Side-chain edits in a nanobody against an arginyl-tRNA synthetase domain

The target is an arginyl-tRNA synthetase N-terminal domain-containing protein from Candidatus Saccharibacteria. Its site combines an exposed strand surface with neighbouring loops and helices.

Target sequence: MEQIISQVVKQLFDQDISVQLTRPDPKFGDFATNVALQLAKPLGKNPREIAETIAEKLRKQEEFSEVSVAGPGFINVKLSDQAVLNFLKERANDKARRSNSCN

Starting nanobody: QVQLQESGGGLVQAGGSLRLSCAASGTFGSMYYMGWYRQAPGKQREWVAGILSDGTTVYADFVKGRFTISRDNAKNTVFLQMNSLKPEDTAVYYCNRYDPAYGEDGTPWGKGTQVTVSS

Backbone model:
């Protein structure tokens, strides 16, 4: 999850930043990040404006069913049902491959 | 719920200084933000400065080094040191907190503190 957001930040701003997530109140989504606020200094821009730019790009990702900007520039995301299913399938496939790839 | 109390405003001559304080109470999560905003008559509220829970500070472009945000080590009070004040800094100054666990509903705007800079 952090990697998807980090890649979007790299694509938009050419910044390598460690994305940190926290759990918002469930009515706002699955995860929240302050990455836009951390980017305000290196970009010299308003953090809410940075957050809106990131959110616009994240809304185009199939992994997120909802993306919102809150407060001073926090970004809330909700995982799509398909993203949850794909994650579970990948975990099941990794277990099978680990079992077979002991070779 | 979080309650915020701004203080330290007043009337000051251009070039002067003021120190604003924001005392916060309530429960804090591990990732939160506290910051200062201002609103002049007939204008929209605008962001001034912020401090993240990890101590990182951020400033609006118009500040240009004139203001410094800081936090008491006890984490319940933030300050805005305002130097080289200009008449265009005249506004009501608000502090606010944002914590994803509570959203905007958990931190309503208070009455603020008036800063008036005379030329």
């Amino acid at each position: 999850m952090e990697q998807i957001i980090s890649q979007v930040v790299k694509q938009l701003f050419d910044q390598d930043i460690s994305v940190q997530l926290t759990r918002p109140d469930p009515k706002f989504g699955d995860f929240a990040t302050n990455v836009a606020l951390q980017l305000a200094k290196p970009l010299g821009k308003n953090p809410r404006e940075i957050a809106e730019t990131i959110a616009e790009k994240l809304r185009k990702q199939e992994e997120f069913s909802e993306v919102s900007v809150a407060g001073p520039g926090f970004i809330n995301v909700k995982l799509s049902d398909q993203a949850v299913l794909n994650f579970l399938k990948e975990r099941a496939n990794d277990k099978a491959r680990r079992s077979n790839s002991c070779n | 719920q979080v309650q915020l109390q701004e203080s330290g405003g007043g009337l000051v001559q251009a070039g002067g200084s003021l120190r604003l304080s924001c005392a916060a109470s309530g429960t804090f999560g591990s990732m939160y933000y506290m910051g200062w905003y201002r609103q002049a008559p007939g204008k929209q509220r605008e962001w001034v400065a912020g401090i993240l829970s990890d101590g990182t500070t951020v400033y609006a472009d118009f500040v240009k080094g004139r203001f410094t945000i800081s936090r008491d080590n006890a984490k319940n009070t933030v300050f805005l040191q305002m130097n080289s004040l200009k008449p265009e800094d005249t506004a009501v100054y608000y502090c606010n907190r944002y914590d994803p666990a509570y959203g905007e509903d958990g931190t309503p705007w208070g009455k603020g503190t008036q800063v008036t800079v005379s030329s």

All structures and binding effects described here come from computation rather than experiment. Residues are numbered sequentially along each chain, not by an antibody scheme. Edits are always in the nanobody, and each mutant is built from and compared with the current lead, initially the starting design.

Y98L changes CDR3 Tyr98, which lies against the target's Ala70, Gly71, Pro72 and Phe74. The edit is computed to be strongly unfavorable, and no reliable binding pose emerges. Leucine is hydrophobic but probably cannot cover this patch as a broad, flat ring does.

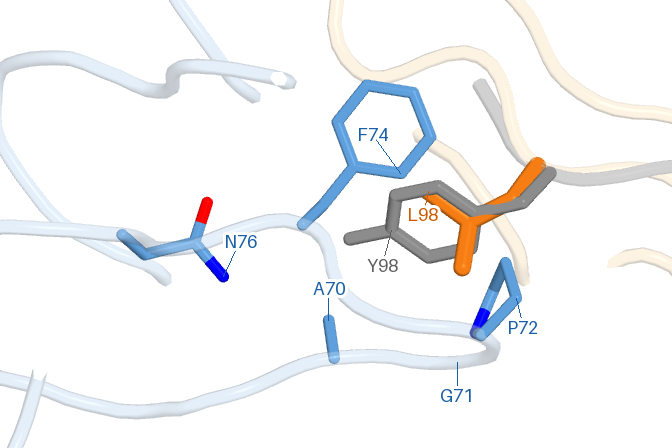
Y98L near target Ala70, Gly71, Pro72 and Phe74, with the old side chain gray, the new one orange and target residues blue. These views use one predicted model apiece and draw its polar contacts as dashes; the text goes by what most predictions agree on, which may be fewer bonds.

Y98F removes the hydroxyl from that same ring, while L52F enlarges CDR2 Leu52, which rests on target Leu37. This mutant is far inferior by the score and cannot be placed with confidence. The hydroxyl may matter, or phenylalanine may crowd Leu37; the pair leaves this open.

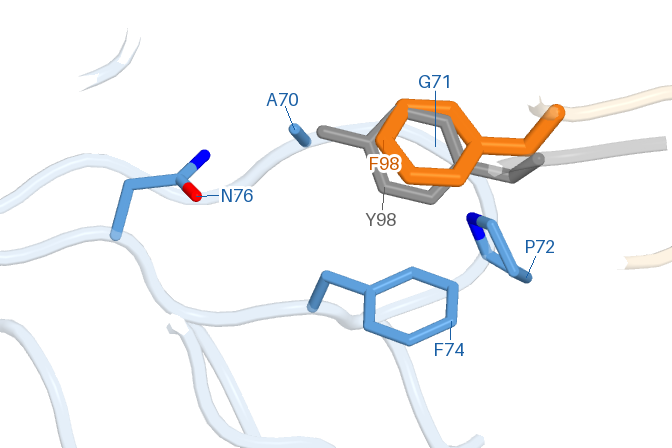
Y98F beside target Ala70, Gly71, Pro72 and Phe74.

Y33M replaces CDR1 Tyr33, which contacts target Leu37, Pro72 and Phe74. It comes with P100I in CDR3, where Pro100 nestles against target Thr22, Pro24, Ala32 and Phe74 and makes a backbone hydrogen bond with Asp25. Together they are computed to be highly unfavorable, leaving the pose uncertain. Both edits remove a rigid ring beside Phe74, and losing proline may also loosen the loop.

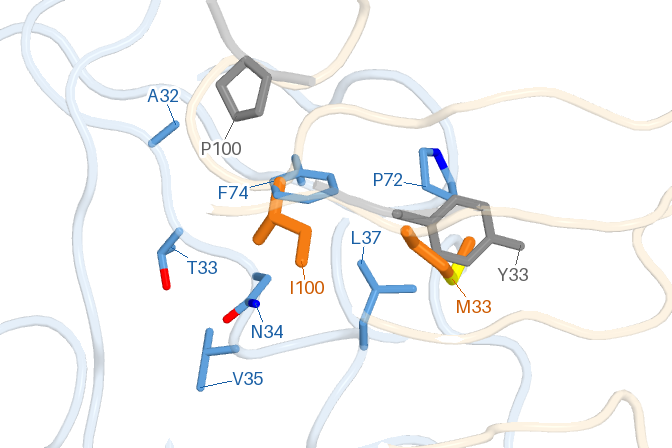
P100I and Y33M laid onto the earlier pose, near target Ala32, Leu37, Pro72 and Phe74.

P100W puts a larger ring in the proline's niche, and G103V adds a side chain to CDR3 Gly103, which grazes target Phe28. By the score the mutant is much inferior, with no dependable pose. Tryptophan may be too bulky, and valine may restrict a turn that glycine permits.

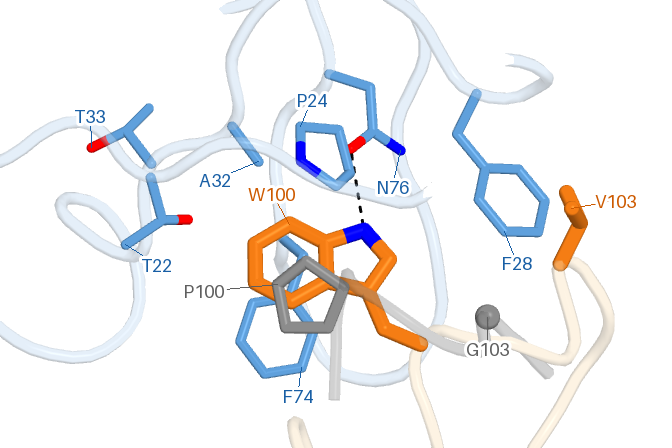
P100W and G103V near target Thr22, Pro24, Phe28 and Phe74.

P100W next accompanies E104Y. CDR3 Glu104 sits against target Gly71 and hydrogen-bonds to its backbone. This combination is computed to be very unfavorable and gives no convincing complex. The shared tryptophan is a suspect in both mutants, although losing the glutamate's bond could also contribute.

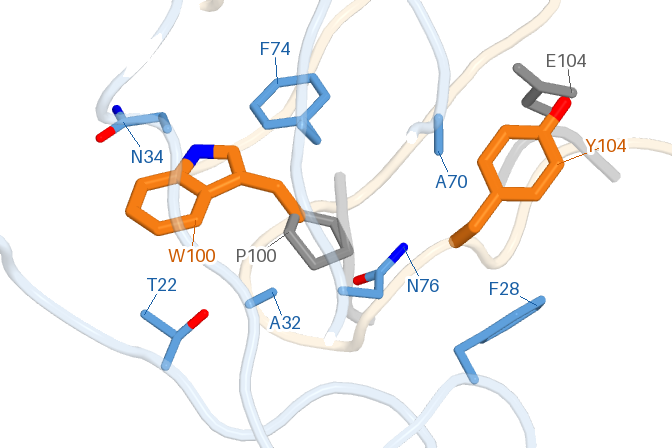
P100W and E104Y near target Thr22, Ala32, Ala70 and Phe74.

A101S and Y102E alter the CDR3 tip, where Ala101 brushes target Pro24 and Asp25, and Tyr102 brushes Phe28. The mutant is superior by the score and becomes the current lead. Ser101 lightly touches target Arg23, Pro24 and Asp25, Glu102 skims Asp25, and the nanobody's Val58 gains contact with target Lys41. Polar side chains may suit this exposed tip, though such light contacts explain little and neither edit is isolated.

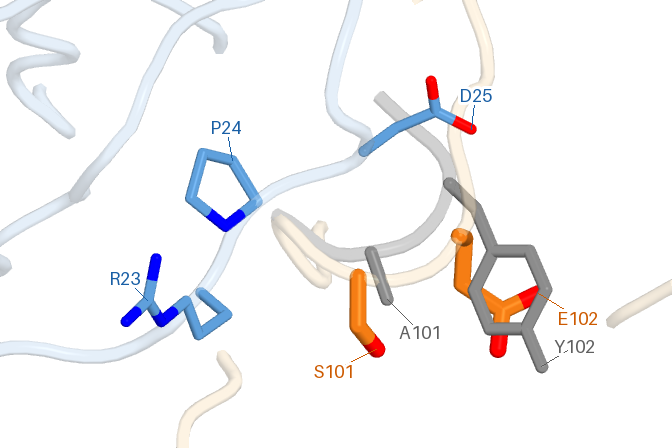
A101S and Y102E beside target Arg23, Pro24 and Asp25.

Y32V and D54T change peripheral residues: CDR1 Tyr32 just reaches target Phe74, and CDR2 Asp54 just reaches Gln38. The pair is computed to be strongly unfavorable. Neither replacement keeps a stable contact, the pose shifts, and the nanobody's Met31 loses target Gln20, Thr22 and Asn34. One of the original residues may help by shaping its loop.

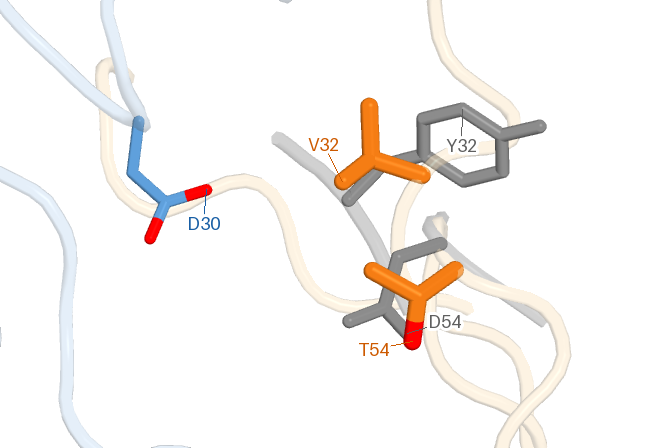
Y32V and D54T near target Asp30, with the old binder laid onto the new pose.

Y32W enlarges the same marginal tyrosine, while Y33R puts a charge where Tyr33 meets target Leu37, Pro72 and Phe74. The result is inferior by the score. The nanobody adopts a different pose, in which Arg33 forms a salt bridge with target Asp30 and contacts Val84, while Trp32 finds no lasting partner. The new ion pair apparently does not compensate for leaving the original hydrophobic patch.

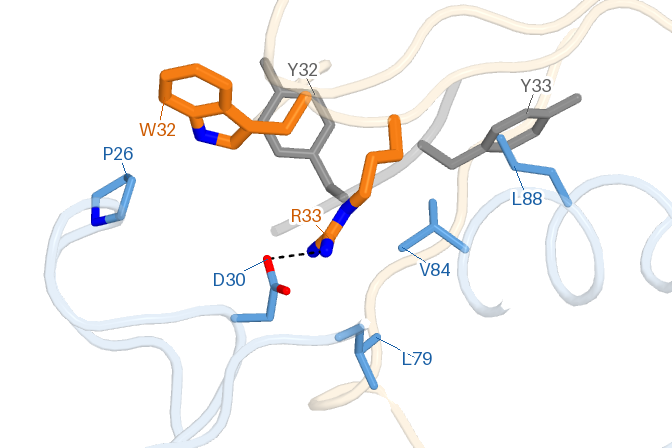
Y33R and Y32W near target Asp30 and Val84, with the old binder laid onto the new pose.

M31V shortens CDR1 Met31, which spans target Gln20, Thr22, Asn34 and Phe74. Alongside it, E104I replaces a glutamate that in the current lead only grazes target Phe28. These edits are computed to be highly unfavorable, and the pose is unresolved. Valine probably lacks methionine's reach, though the loss of charge at position 104 may share responsibility.

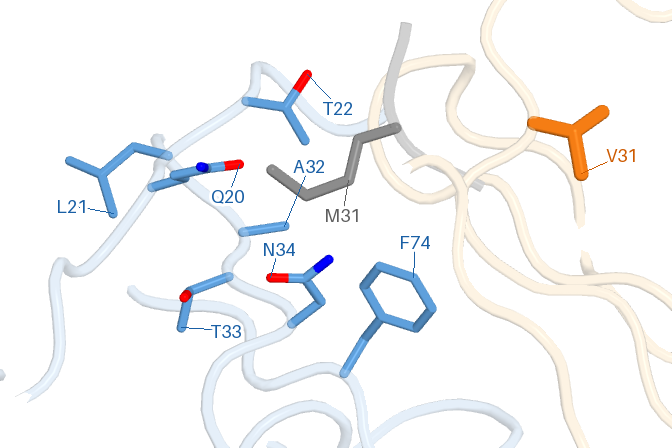
M31V laid onto the earlier pose, near target Gln20, Thr22, Asn34 and Phe74.

T107V swaps a hydroxyl for a methyl group at CDR3 Thr107, which makes faint contact with target Gly71. The edit is computed to be favorable and is carried forward. Val107 has no persistent target contact, so the interface does not explain the gain; an effect on the loop's own packing is possible.

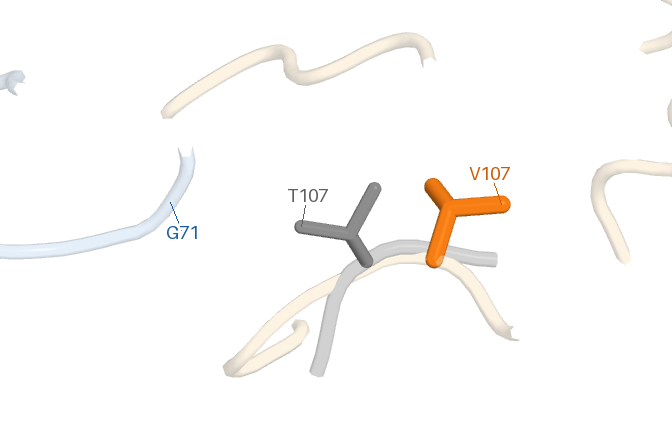
T107V near target Gly71.

Y98H places a smaller, more polar ring where Tyr98 covers target Ala70, Gly71, Pro72 and Phe74, and G103F enlarges a glycine lying close to target Asp25 and Phe28. The mutant is far inferior to the current lead by the score. His98 keeps the tyrosine's partners except Gly71, and Phe103 makes no steady contact. In the framework, Trp47 loses target Lys45 and Asn46, and Asp61 loses a backbone hydrogen bond with target Gly44. A change in CDR3 thus seems to unseat the far edge of the interface.

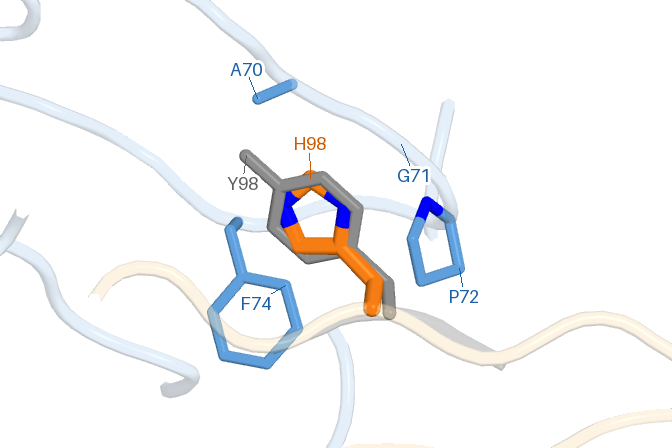
Y98H beside target Ala70, Gly71, Pro72 and Phe74.

T56R replaces CDR2 Thr56, at the fringe of target Lys41, and D105Y replaces CDR3 Asp105, now in light contact with target Phe28 and Gly71. The pair is computed to be very unfavorable, with no trustworthy pose. Arginine may be repelled by Lys41, and tyrosine removes a charge that paired with target Lys27 in the starting design.

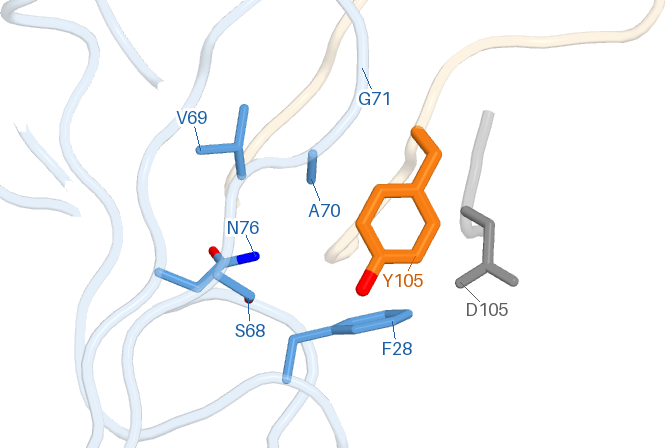
D105Y laid onto the earlier pose, near target Phe28, Ala70 and Gly71.

V58Y enlarges CDR2 Val58, which leans on target Ala40 and Lys41, while E102Y restores tyrosine in place of the glutamate skimming target Asp25. By the score this mutant is much inferior, and its placement is uncertain. Tyr102 was compatible with the starting pose, so crowding of the target helix by Tyr58 is the likelier cause.

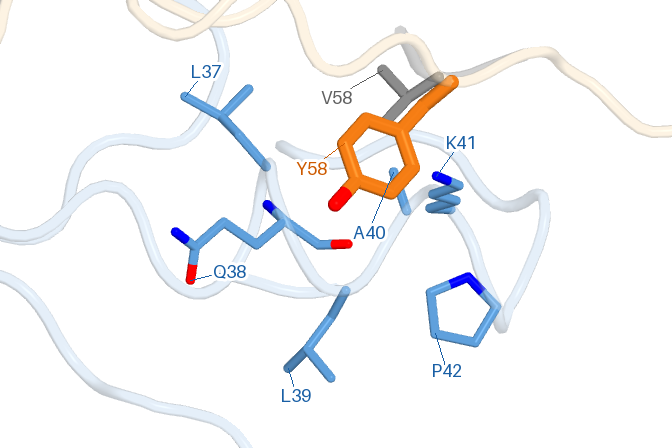
V58Y laid onto the earlier pose, near target Leu37, Ala40 and Lys41.

L52T shortens Leu52, now against target Leu37 and Gln38. P100I again replaces the proline that meets target Pro24, Ala32 and Phe74 and bonds to the Asp25 backbone. The combination is computed to be strongly unfavorable and yields no credible pose. Threonine offers Leu37 less hydrophobic surface, and isoleucine lacks proline's backbone constraint; either could be responsible.

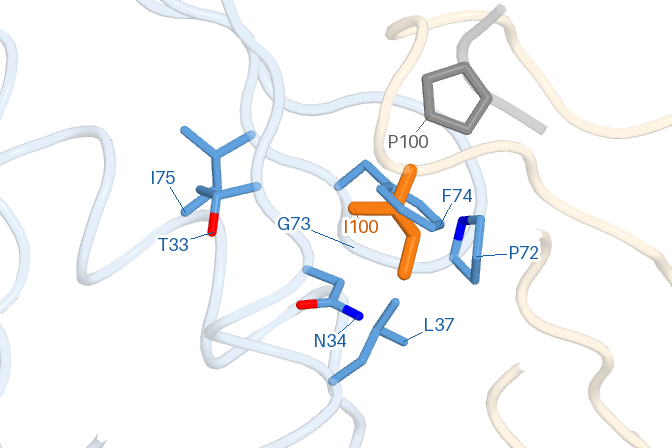
P100I laid onto the earlier pose, near target Asn34, Leu37, Pro72 and Phe74.

V58N puts an amide where Val58 meets target Ala40 and Lys41, and E102T removes the charge beside target Asp25. This mutant is superior by the score and takes over as the current lead. Asn58 keeps the valine's contacts and adds a hydrogen bond to the backbone of target Leu37, while Thr102 still only skims Asp25. The new bond is a plausible reason, as is relief of repulsion between two acidic residues.

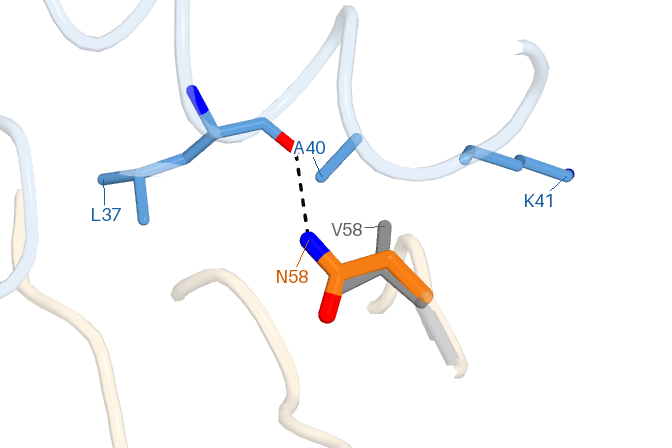
V58N beside target Leu37, Ala40 and Lys41.

Y33R again replaces the ring on target Leu37, Pro72 and Phe74, this time with N58M, which changes the asparagine bonded to Leu37 and resting on Ala40 and Lys41. The edits are computed to be highly unfavorable, and no clear pose is found. Methionine cannot make the amide's hydrogen bond, and arginine probably suits the nonpolar patch poorly.

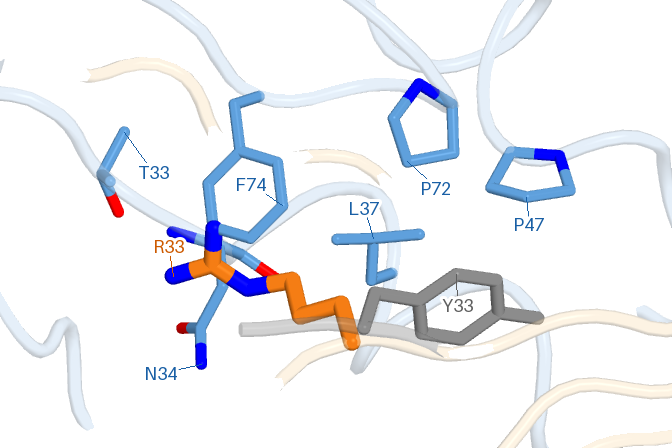
Y33R laid onto the earlier pose, near target Leu37, Pro72 and Phe74.

M31K replaces Met31, here in contact with target Gln20, Leu21, Thr22, Asn34 and Phe74. The mutant is far inferior by the score and lacks a reliable pose. Lysine is similarly long and flexible, so the likely cost is burying a charge where there is no acidic partner.

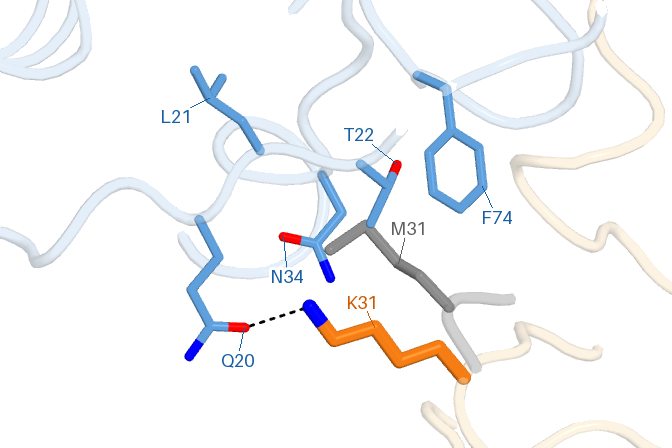
M31K beside target Gln20, Leu21, Thr22, Asn34 and Phe74.

The best design overall differs from the start by V58N, A101S, Y102T and T107V. It is far superior by the score, and its interface is predicted with confidence.

Final nanobody: QVQLQESGGGLVQAGGSLRLSCAASGTFGSMYYMGWYRQAPGKQREWVAGILSDGTTNYADFVKGRFTISRDNAKNTVFLQMNSLKPEDTAVYYCNRYDPSTGEDGVPWGKGTQVTVSS

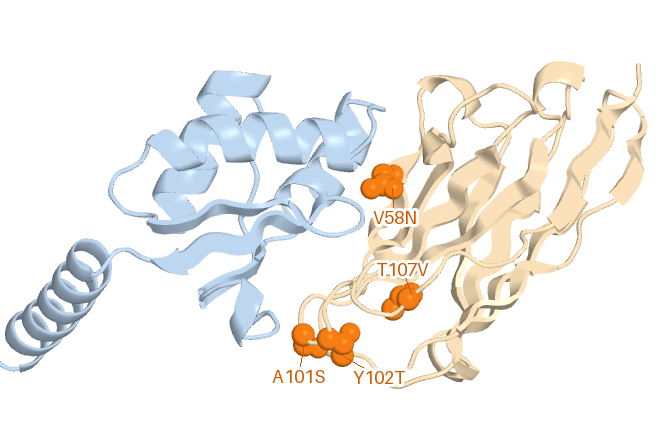
The final complex, with the target pale blue, the nanobody pale orange and side chains that differ from the start as orange spheres.

The predictions favor a nanobody that surrounds target Phe74 with a long, uncharged side chain at Met31, broad aromatic rings at Tyr33 and Tyr98, and a compact, rigid Pro100 whose backbone bonds to target Asp25. Single edits support Met31 and Tyr98, whereas the evidence for Tyr33 and Pro100 comes from pairs. Against the target helix, they favor a moderate hydrophobic residue at Leu52 and a small hydrogen-bond donor at Asn58. Framework Trp47 and Asp61 hold the target's Gly44 to Pro47 region, and Glu104 bonds to its Gly71 backbone. Small polar residues at nanobody positions 101 and 102 and valine at 107 are also preferred. The changes to avoid, on these predictions, are positive charge at 31 or 33, loss of the central rings, and added bulk at 58, 100 or 103.